# Fitting a nanobody to an MmcQ-like protein

The nanobody covers a mostly helical surface of its target, an MmcQ-like protein. A helix and a short loop from the start of the target chain lie beside helices from its far end, presenting a mix of nonpolar and positively charged side chains. Every structure and binding outcome here comes from prediction, and none from experiment.

Target sequence: MLTEERFCKLALGFPEAVQSGHFDVTDFRVRGKIFATLRPKDGRAVVKLSPDEQRLLMETAAGQFEPIPGSWGQRGWTRVVLDMADEASVRHAMAMGWRSVAPKTLLQAAP

Starting nanobody: EVQLVESGGGLVQAGGSLRLSCVASGITVSEYSMAWYRQPPGNERDWVATIILEIIASADSVKGRFTVSRDNAKNTLYLQMNSLEPEDTATYYCWDNENDIWGQGTLVTVSS

Computed backbone of the complex, before any changes:
Amino acid sequence: MLTEERFCKLALGFPEAVQSGHFDVTDFRVRGKIFATLRPKDGRAVVKLSPDEQRLLMETAAGQFEPIPGSWGQRGWTRVVLDMADEASVRHAMAMGWRSVAPKTLLQAAP
Amino acid sequence: EVQLVESGGGLVQAGGSLRLSCVASGITVSEYSMAWYRQPPGNERDWVATIILEIIASADSVKGRFTVSRDNAKNTLYLQMNSLEPEDTATYYCWDNENDIWGQGTLVTVSS
Repeated sequence: MLTEERFCKLALGFPEAVQSGHFDVTDFRVRGKIFATLRPKDGRAVVKLSPDEQRLLMETAAGQFEPIPGSWGQRGWTRVVLDMADEASVRHAMAMGWRSVAPKTLLQAAP
Repeated sequence: EVQLVESGGGLVQAGGSLRLSCVASGITVSEYSMAWYRQPPGNERDWVATIILEIIASADSVKGRFTVSRDNAKNTLYLQMNSLEPEDTATYYCWDNENDIWGQGTLVTVSS
């Protein structure tokens, strides 16, 4: 089980992550690109993934992730089932989302 | 319960190198987003670098000169600082991004 508060803390732990949006809808961005969103009123937590990453998480972390309805879900936008999700699984999902949108110039060169 | 203890600071001449350490207890450094910050004299704390899972990123001002790493067996975070410049003079802090825990800091002074 993951609280909305912990969801936000996890998202903001990524390099240059910023929170934006209105009081009712929050998104988390790196260099202007969204990698996660939260709508507190609905308890709706979403991570932006590729369709392949979404499929992988649904298979390996059963019950914790599901596509959002419609074409957005088909493009990889994935709901985090907060009641079932654990922090480690969500941190991994967010890392996939963050890496998919972050500029590679932000990353440290391999040691 | 949770503690972060920095060490390795000192006085070094410009162009020199230092390696800072942050020993953690009460948490496992590989599980959380961990960061280095620094506070120059008379200024606010500035982000230096973050490590989370396989992601490592650093501020432009230190990119190419500073390297973050960790030793999971020792539960220790490192900051390798090369090609030090006087503007790198600051107290360096280890920080747990997800639990809002700071270390006590270690002073680095770079002389010209």

Numbering runs sequentially along each chain, without an antibody scheme. The target's early helix supplies R6, K9, L10 and G13, its loop F14 and P15, and its later helices R91, H92, A95, W98, R99 and T105 to L107. The nanobody meets them with its binding loops, CDR1, CDR2 and CDR3, and some framework residues.

All replacements are in the nanobody. Each round modifies the current lead, the best design so far, and is compared with it.

## Round 1

What happens with Y32M in CDR1, I52V in CDR2 and D100P in CDR3?

Predicted affinity decreases sharply. In the lead, Y32 grazes target R91, I52 rests against target F14 and R91, and D100 forms a salt bridge with target K9. The variant cannot be placed reliably. Valine shortens a nonpolar contact and proline removes a charge, but their effects cannot be separated.

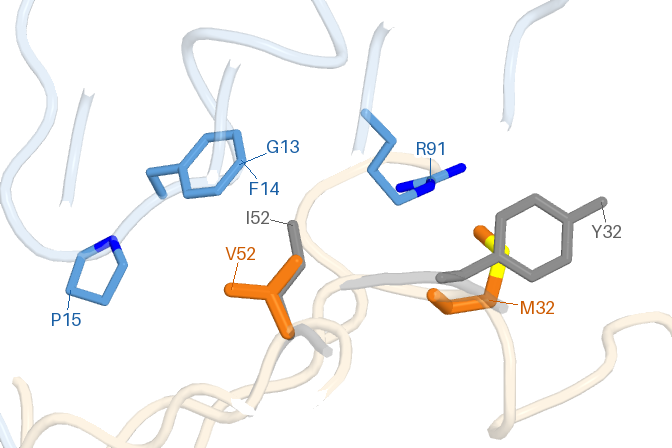
I52V and Y32M near target G13, F14, P15 and R91, with old side chains gray, new ones orange and target residues blue. Each close-up shows one of several predicted models, with close polar atoms joined by dashes; the text counts only contacts that most of the models share.

## Round 2

How does L53S in CDR2 fare?

It is predicted to bind much worse. L53 lies against target R91 and H92, whereas the serine variant has no dependable binding position. A small polar side chain probably cannot cover that surface as leucine does.

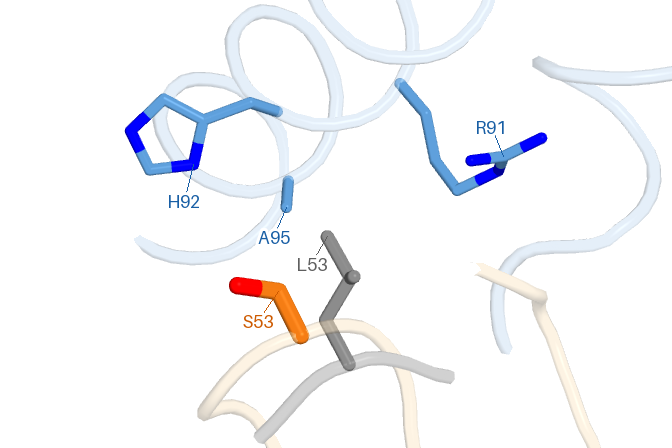
L53S beside target R91, H92 and A95.

## Round 3

What follows from Y32N and S33E in CDR1, with N99L in CDR3?

The predicted effect is strongly negative. Y32 and N99 only brush the target, while S33 sits against target G13 and hydrogen-bonds to its backbone. The new contacts are uncertain. Glutamate may be too long for serine's place, though it is not tested alone.

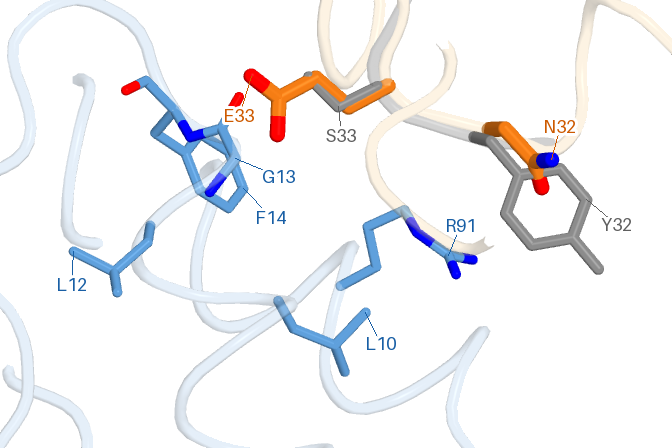
S33E and Y32N overlaid on the lead's pose, near target G13, F14 and R91.

## Round 4

What do L53R, I55E and I56L do in CDR2?

They are expected to reduce affinity greatly, and no reliable complex emerges. In the lead, L53 meets target R91 and H92, I55 nestles among target F14, P15, A95 and W98, and I56 shares a backbone hydrogen bond with target Q108. Glutamate in that nonpolar patch and arginine beside target R91 are both plausible costs.

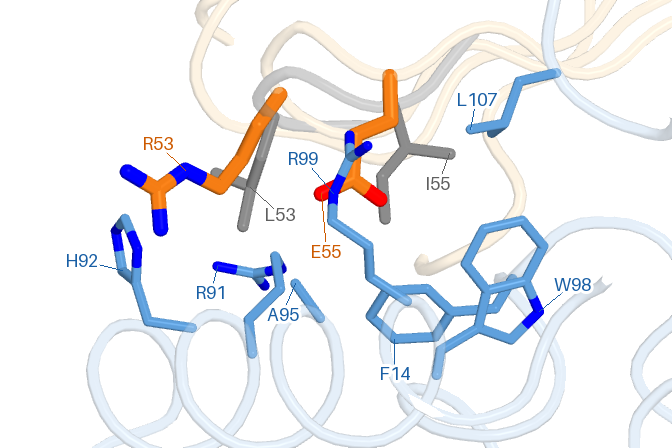
I55E and L53R overlaid on the lead's pose, near target F14, R91, A95 and W98.

## Round 5

What comes of Y32D in CDR1, S58I in CDR2 and D100S in CDR3?

Predicted affinity increases greatly, and this design becomes the current lead. S58 only skims target L106, but I58 settles against target Q108. S100 hydrogen-bonds to target K9 in place of the salt bridge, while position 32 remains marginal to target R91.

Elsewhere, binder N97 gains a hydrogen bond to the backbone of target K9, and binder E98 is no longer close to the like-charged target E87. Better packing and less repulsion may both contribute, but no single replacement can take the credit.

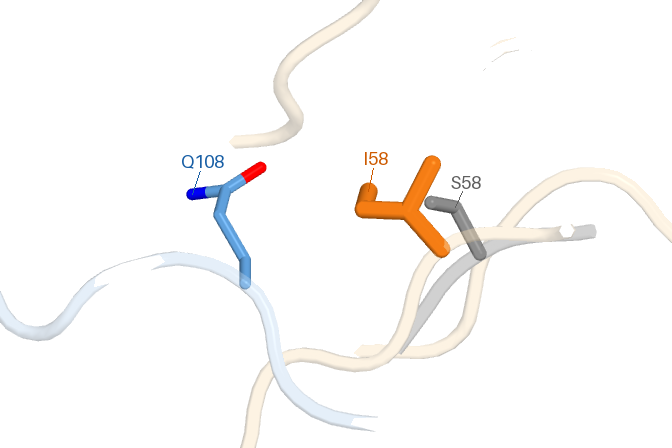
S58I beside target Q108.

## Round 6

How does the new lead respond to S33I in CDR1?

Predicted affinity falls steeply. Isoleucine touches target G13, F14 and R91 but loses serine's hydrogen bond to the G13 backbone. Binder I52 and L53 also lose target R91, and binder I55 trades target F14 for R99. The added bulk seems to displace its neighbours.

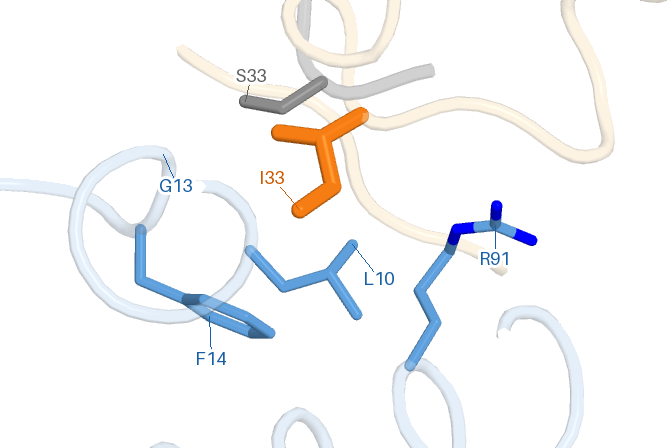
S33I among target L10, G13, F14 and R91.

## Round 7

What if I52M and I58V in CDR2 accompany E98D in CDR3?

The variant is predicted to bind far worse. M52 keeps isoleucine's partners, but V58 scarcely reaches target Q108. D98 adds a salt bridge with target R6, yet loses target L10 and lies near the negative target E87. Lost packing and repulsion may outweigh the new ion pair.

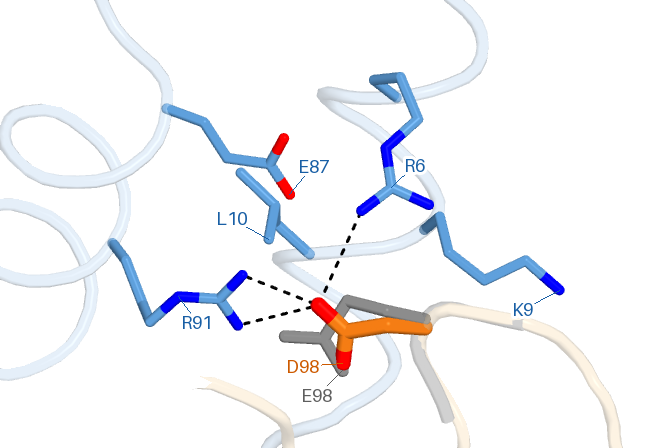
E98D near target R6, L10, E87 and R91.

## Round 8

What is the effect of E31W in CDR1 with L53D and I56M in CDR2?

The predicted effect is negative. Positions 31 and 56 keep their backbone hydrogen bonds, and W31 adds contact with target A88. Position 53 leaves target R91 for H92 and A95, hydrogen-bonding to the histidine. Meanwhile, binder I55 loses target P15 and binder E98 nears target E87, which may offset those additions.

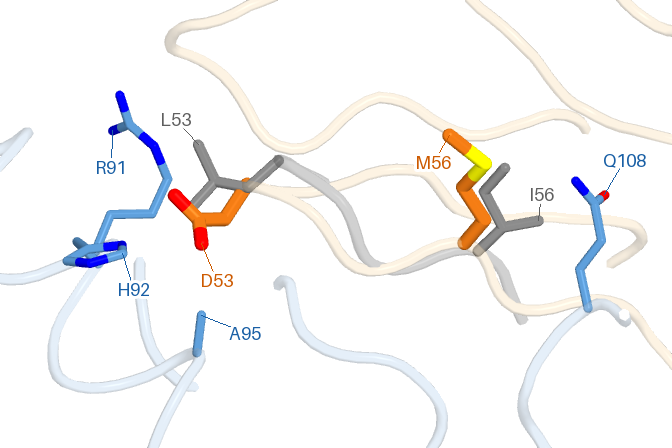
I56M and L53D with target R91, H92, A95 and Q108.

## Round 9

What does I55M in CDR2 change?

It is expected to reduce affinity. Methionine keeps target F14, A95 and W98 but exchanges target P15 for L107. Both side chains are nonpolar, so isoleucine's compact, branched shape probably fits this patch better than a flexible chain.

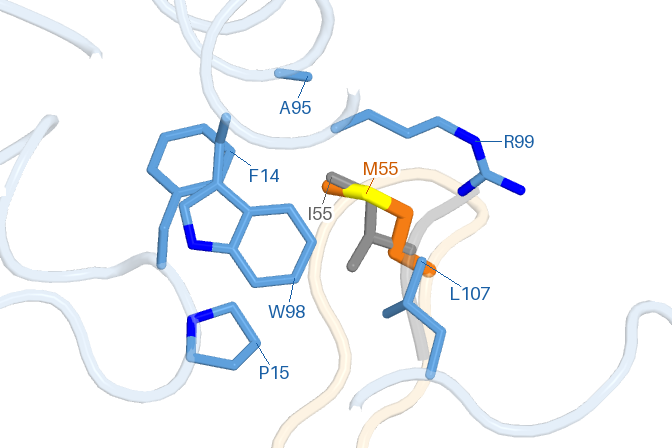
I55M among target F14, P15, A95, W98 and L107.

## Round 10

How does S33P in CDR1 turn out?

Predicted affinity decreases greatly, and the variant's placement is uncertain. Proline lacks the hydroxyl with which serine can bond to the backbone of target G13, and it restricts the loop. Together with S33I, this suggests that the hydrogen bond matters.

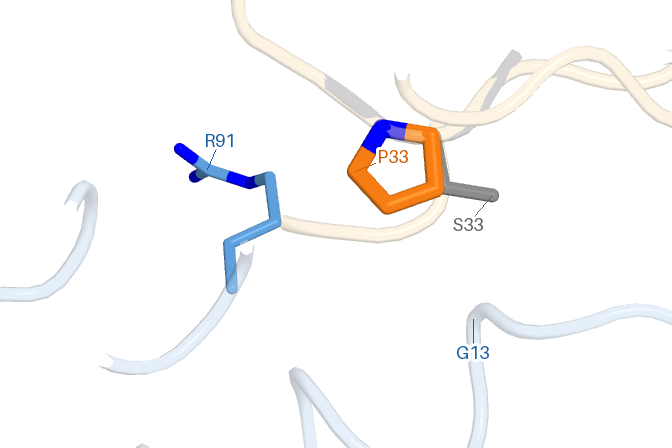
S33P overlaid on the lead's pose, near target G13 and R91.

## Round 11

What happens when CDR2 takes A57M?

The design is predicted to bind much worse. A57 fits against target P15 and L106, and no trustworthy arrangement is found with methionine. There may be room here for little more than alanine's methyl group.

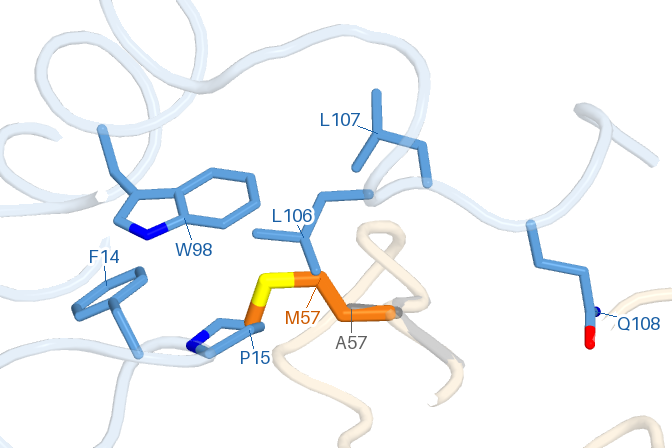
A57M overlaid on the lead's pose, near target P15, W98 and L106.

## Round 12

How do E31W in CDR1 and L53G and I56W in CDR2 work together?

Predicted affinity decreases. The backbone bonds from position 31 to target R91 and from 56 to target Q108 survive, and W56 extends to target A110 and P111. Glycine, however, gives up leucine's contact with target R91 and finds no lasting substitute. That loss may exceed anything tryptophan adds.

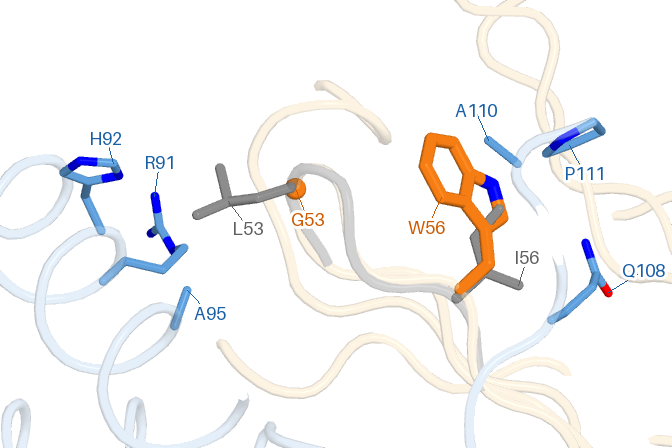
I56W and L53G with target R91, Q108, A110 and P111.

## Round 13

What results from N97Q in CDR3?

It is expected to reduce affinity sharply. N97 hydrogen-bonds with target K9, including its backbone, and lies against target G13. The variant has no reliable placement. Glutamine offers the same amide one carbon farther out, so exact reach appears important.

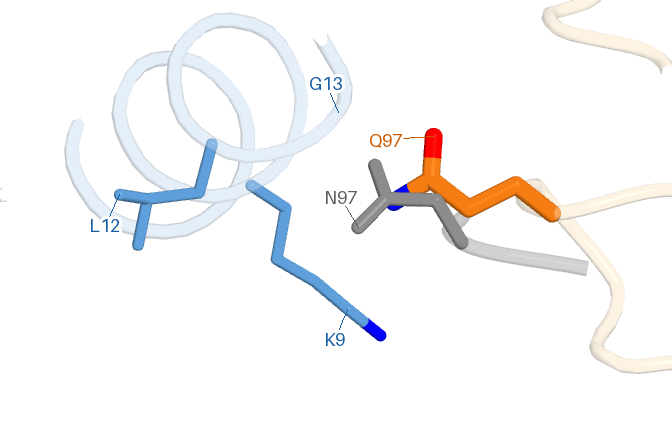
N97Q beside target K9, L12 and G13.

## Round 14

Where do I52F, L53I and I58Y, all in CDR2, take the design?

It is predicted to bind far worse. F52 adds target G13 to its partners and I53 retains target R91, but Y58 loses hold of target Q108. Binder E31 and E98 lose backbone hydrogen bonds to target R91 and R6, respectively, and E98 exchanges packing with target L10 for a salt bridge to R6. The aromatic rings may shift the interface.

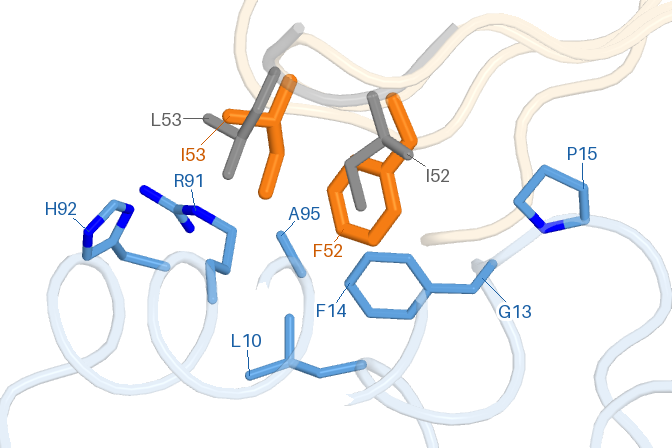
I52F and L53I near target G13, F14, R91 and H92.

## Round 15

What does I52F do alone?

The predicted effect is again strongly negative. Phenylalanine keeps target F14 and R91 and adds G13. Binder E98 gains a salt bridge to target R6, but loses target L10 and approaches target E87. This replacement suffices for a large decline, perhaps because the ring disturbs how CDR3 sits.

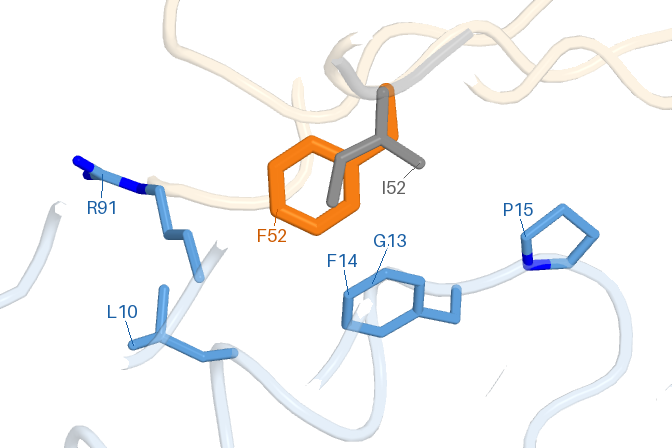
I52F among target L10, G13, F14 and R91.

## Round 16

What about T50F, L53F and I56V in CDR2?

Predicted affinity drops markedly. In the lead, these positions meet target P15, R91 and Q108, respectively, but the variant's contacts cannot be established. Crowding by the rings is possible, though no individual cause is isolated.

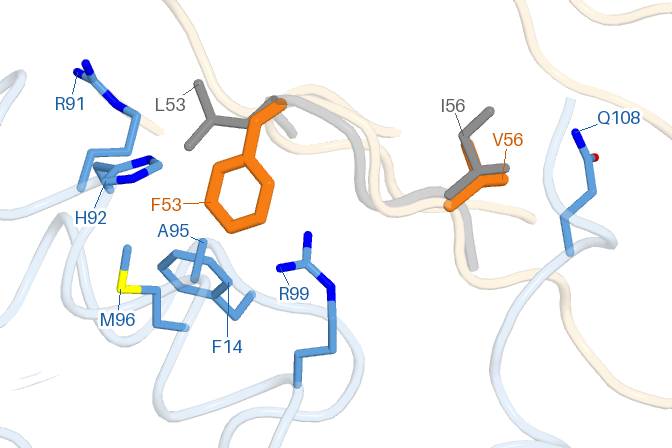
L53F and I56V overlaid on the lead's pose, near target R91, H92 and Q108.

## Round 17

How do I55W and I56H in CDR2 fare with S100W in CDR3?

They are expected to reduce affinity greatly, and the binding geometry is unresolved. Tryptophan may overfill I55's place beside target P15 and A95, or disrupt S100's hydrogen bond to target K9. Histidine could in principle preserve I56's backbone bond to target Q108.

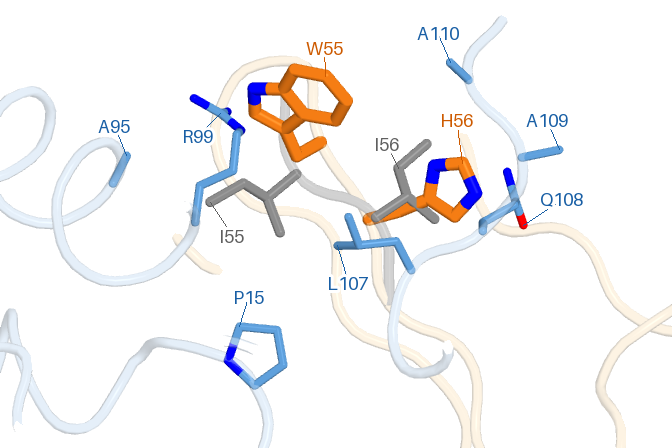
I55W and I56H overlaid on the lead's pose, near target P15, A95 and Q108.

## Round 18

What follows from E54D in CDR2?

It is expected to enhance affinity, and the variant becomes the current lead. E54 makes only glancing contact with target R99, whereas D54 forms a salt bridge with it. The charge is unchanged, so the shorter side chain probably holds its carboxylate in a better position.

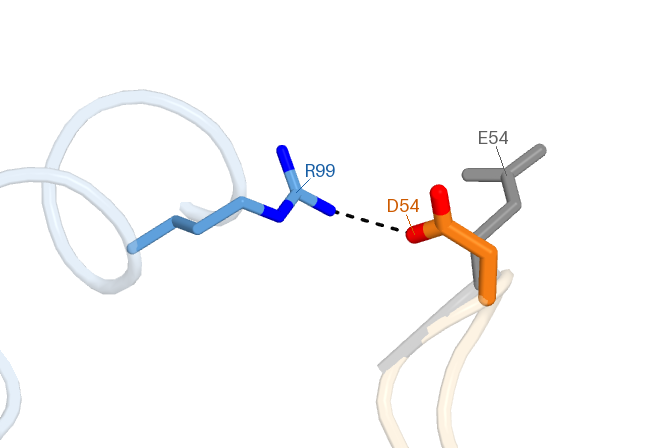
E54D beside target R99.

## Round 19

What happens with I52P in CDR2 and N97E and S100D in CDR3?

The predicted effect is strongly negative, with no dependable model of the complex. In the lead, I52 meets target F14 and R91, while N97 and S100 hydrogen-bond with target K9. Proline may distort CDR2, and glutamate, like glutamine, may be too long at 97. Aspartate at 100 is compatible with the starting interface, making it a less likely sole cause.

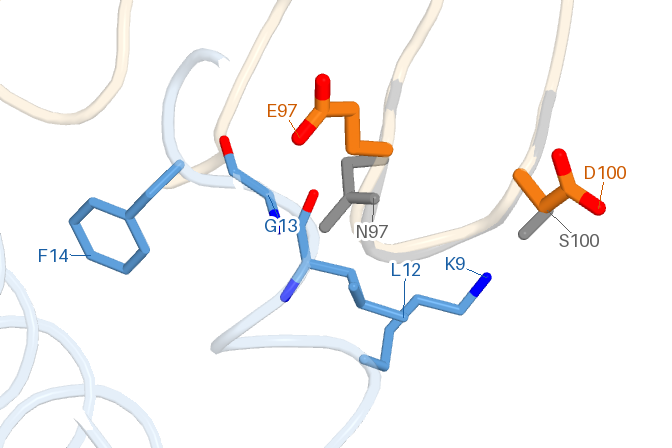
N97E and S100D overlaid on the lead's pose, near target K9, L12 and G13.

## The final design

The best design is the lead from round 18, carrying Y32D, E54D, S58I and D100S. It is predicted to bind far better than the starting nanobody, and its interface is modelled with confidence.

Final sequence: EVQLVESGGGLVQAGGSLRLSCVASGITVSEDSMAWYRQPPGNERDWVATIILDIIAIADSVKGRFTVSRDNAKNTLYLQMNSLEPEDTATYYCWDNENSIWGQGTLVTVSS

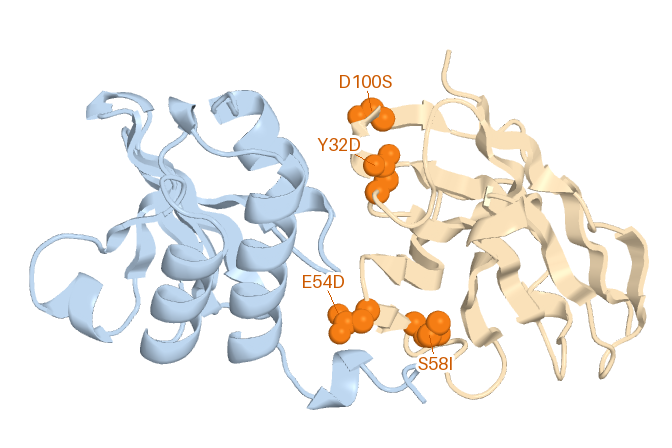
The whole final complex, with the target pale blue, the nanobody pale orange and side chains that differ from the start as orange spheres.

## What this target wants from a binder

The predictions favor a closely fitted, largely nonpolar CDR2. Binder I52 and L53 cover target F14, R91 and H92, branched I55 fits target F14, P15, A95 and W98, and small T50 and A57 lie against target P15.

Around that core, they favor polar side chains of the right length: S33 for the backbone of target G13, N97 and S100 for target K9, D54 for target R99, and E98 for target R91 and L10. D32, I58 and S100 are supported only as a group, and I58's contact with target Q108 is not evident in the final model.

They disfavor extra bulk at binder positions 33, 52 and 57, proline at 33, a longer side chain at 97, a small polar one at 53 and methionine at 55. Several poorer designs also bring the acid at binder position 98 close to target E87. A new contact is usually a poor trade in these predictions when it costs an existing hydrogen bond or a close nonpolar fit.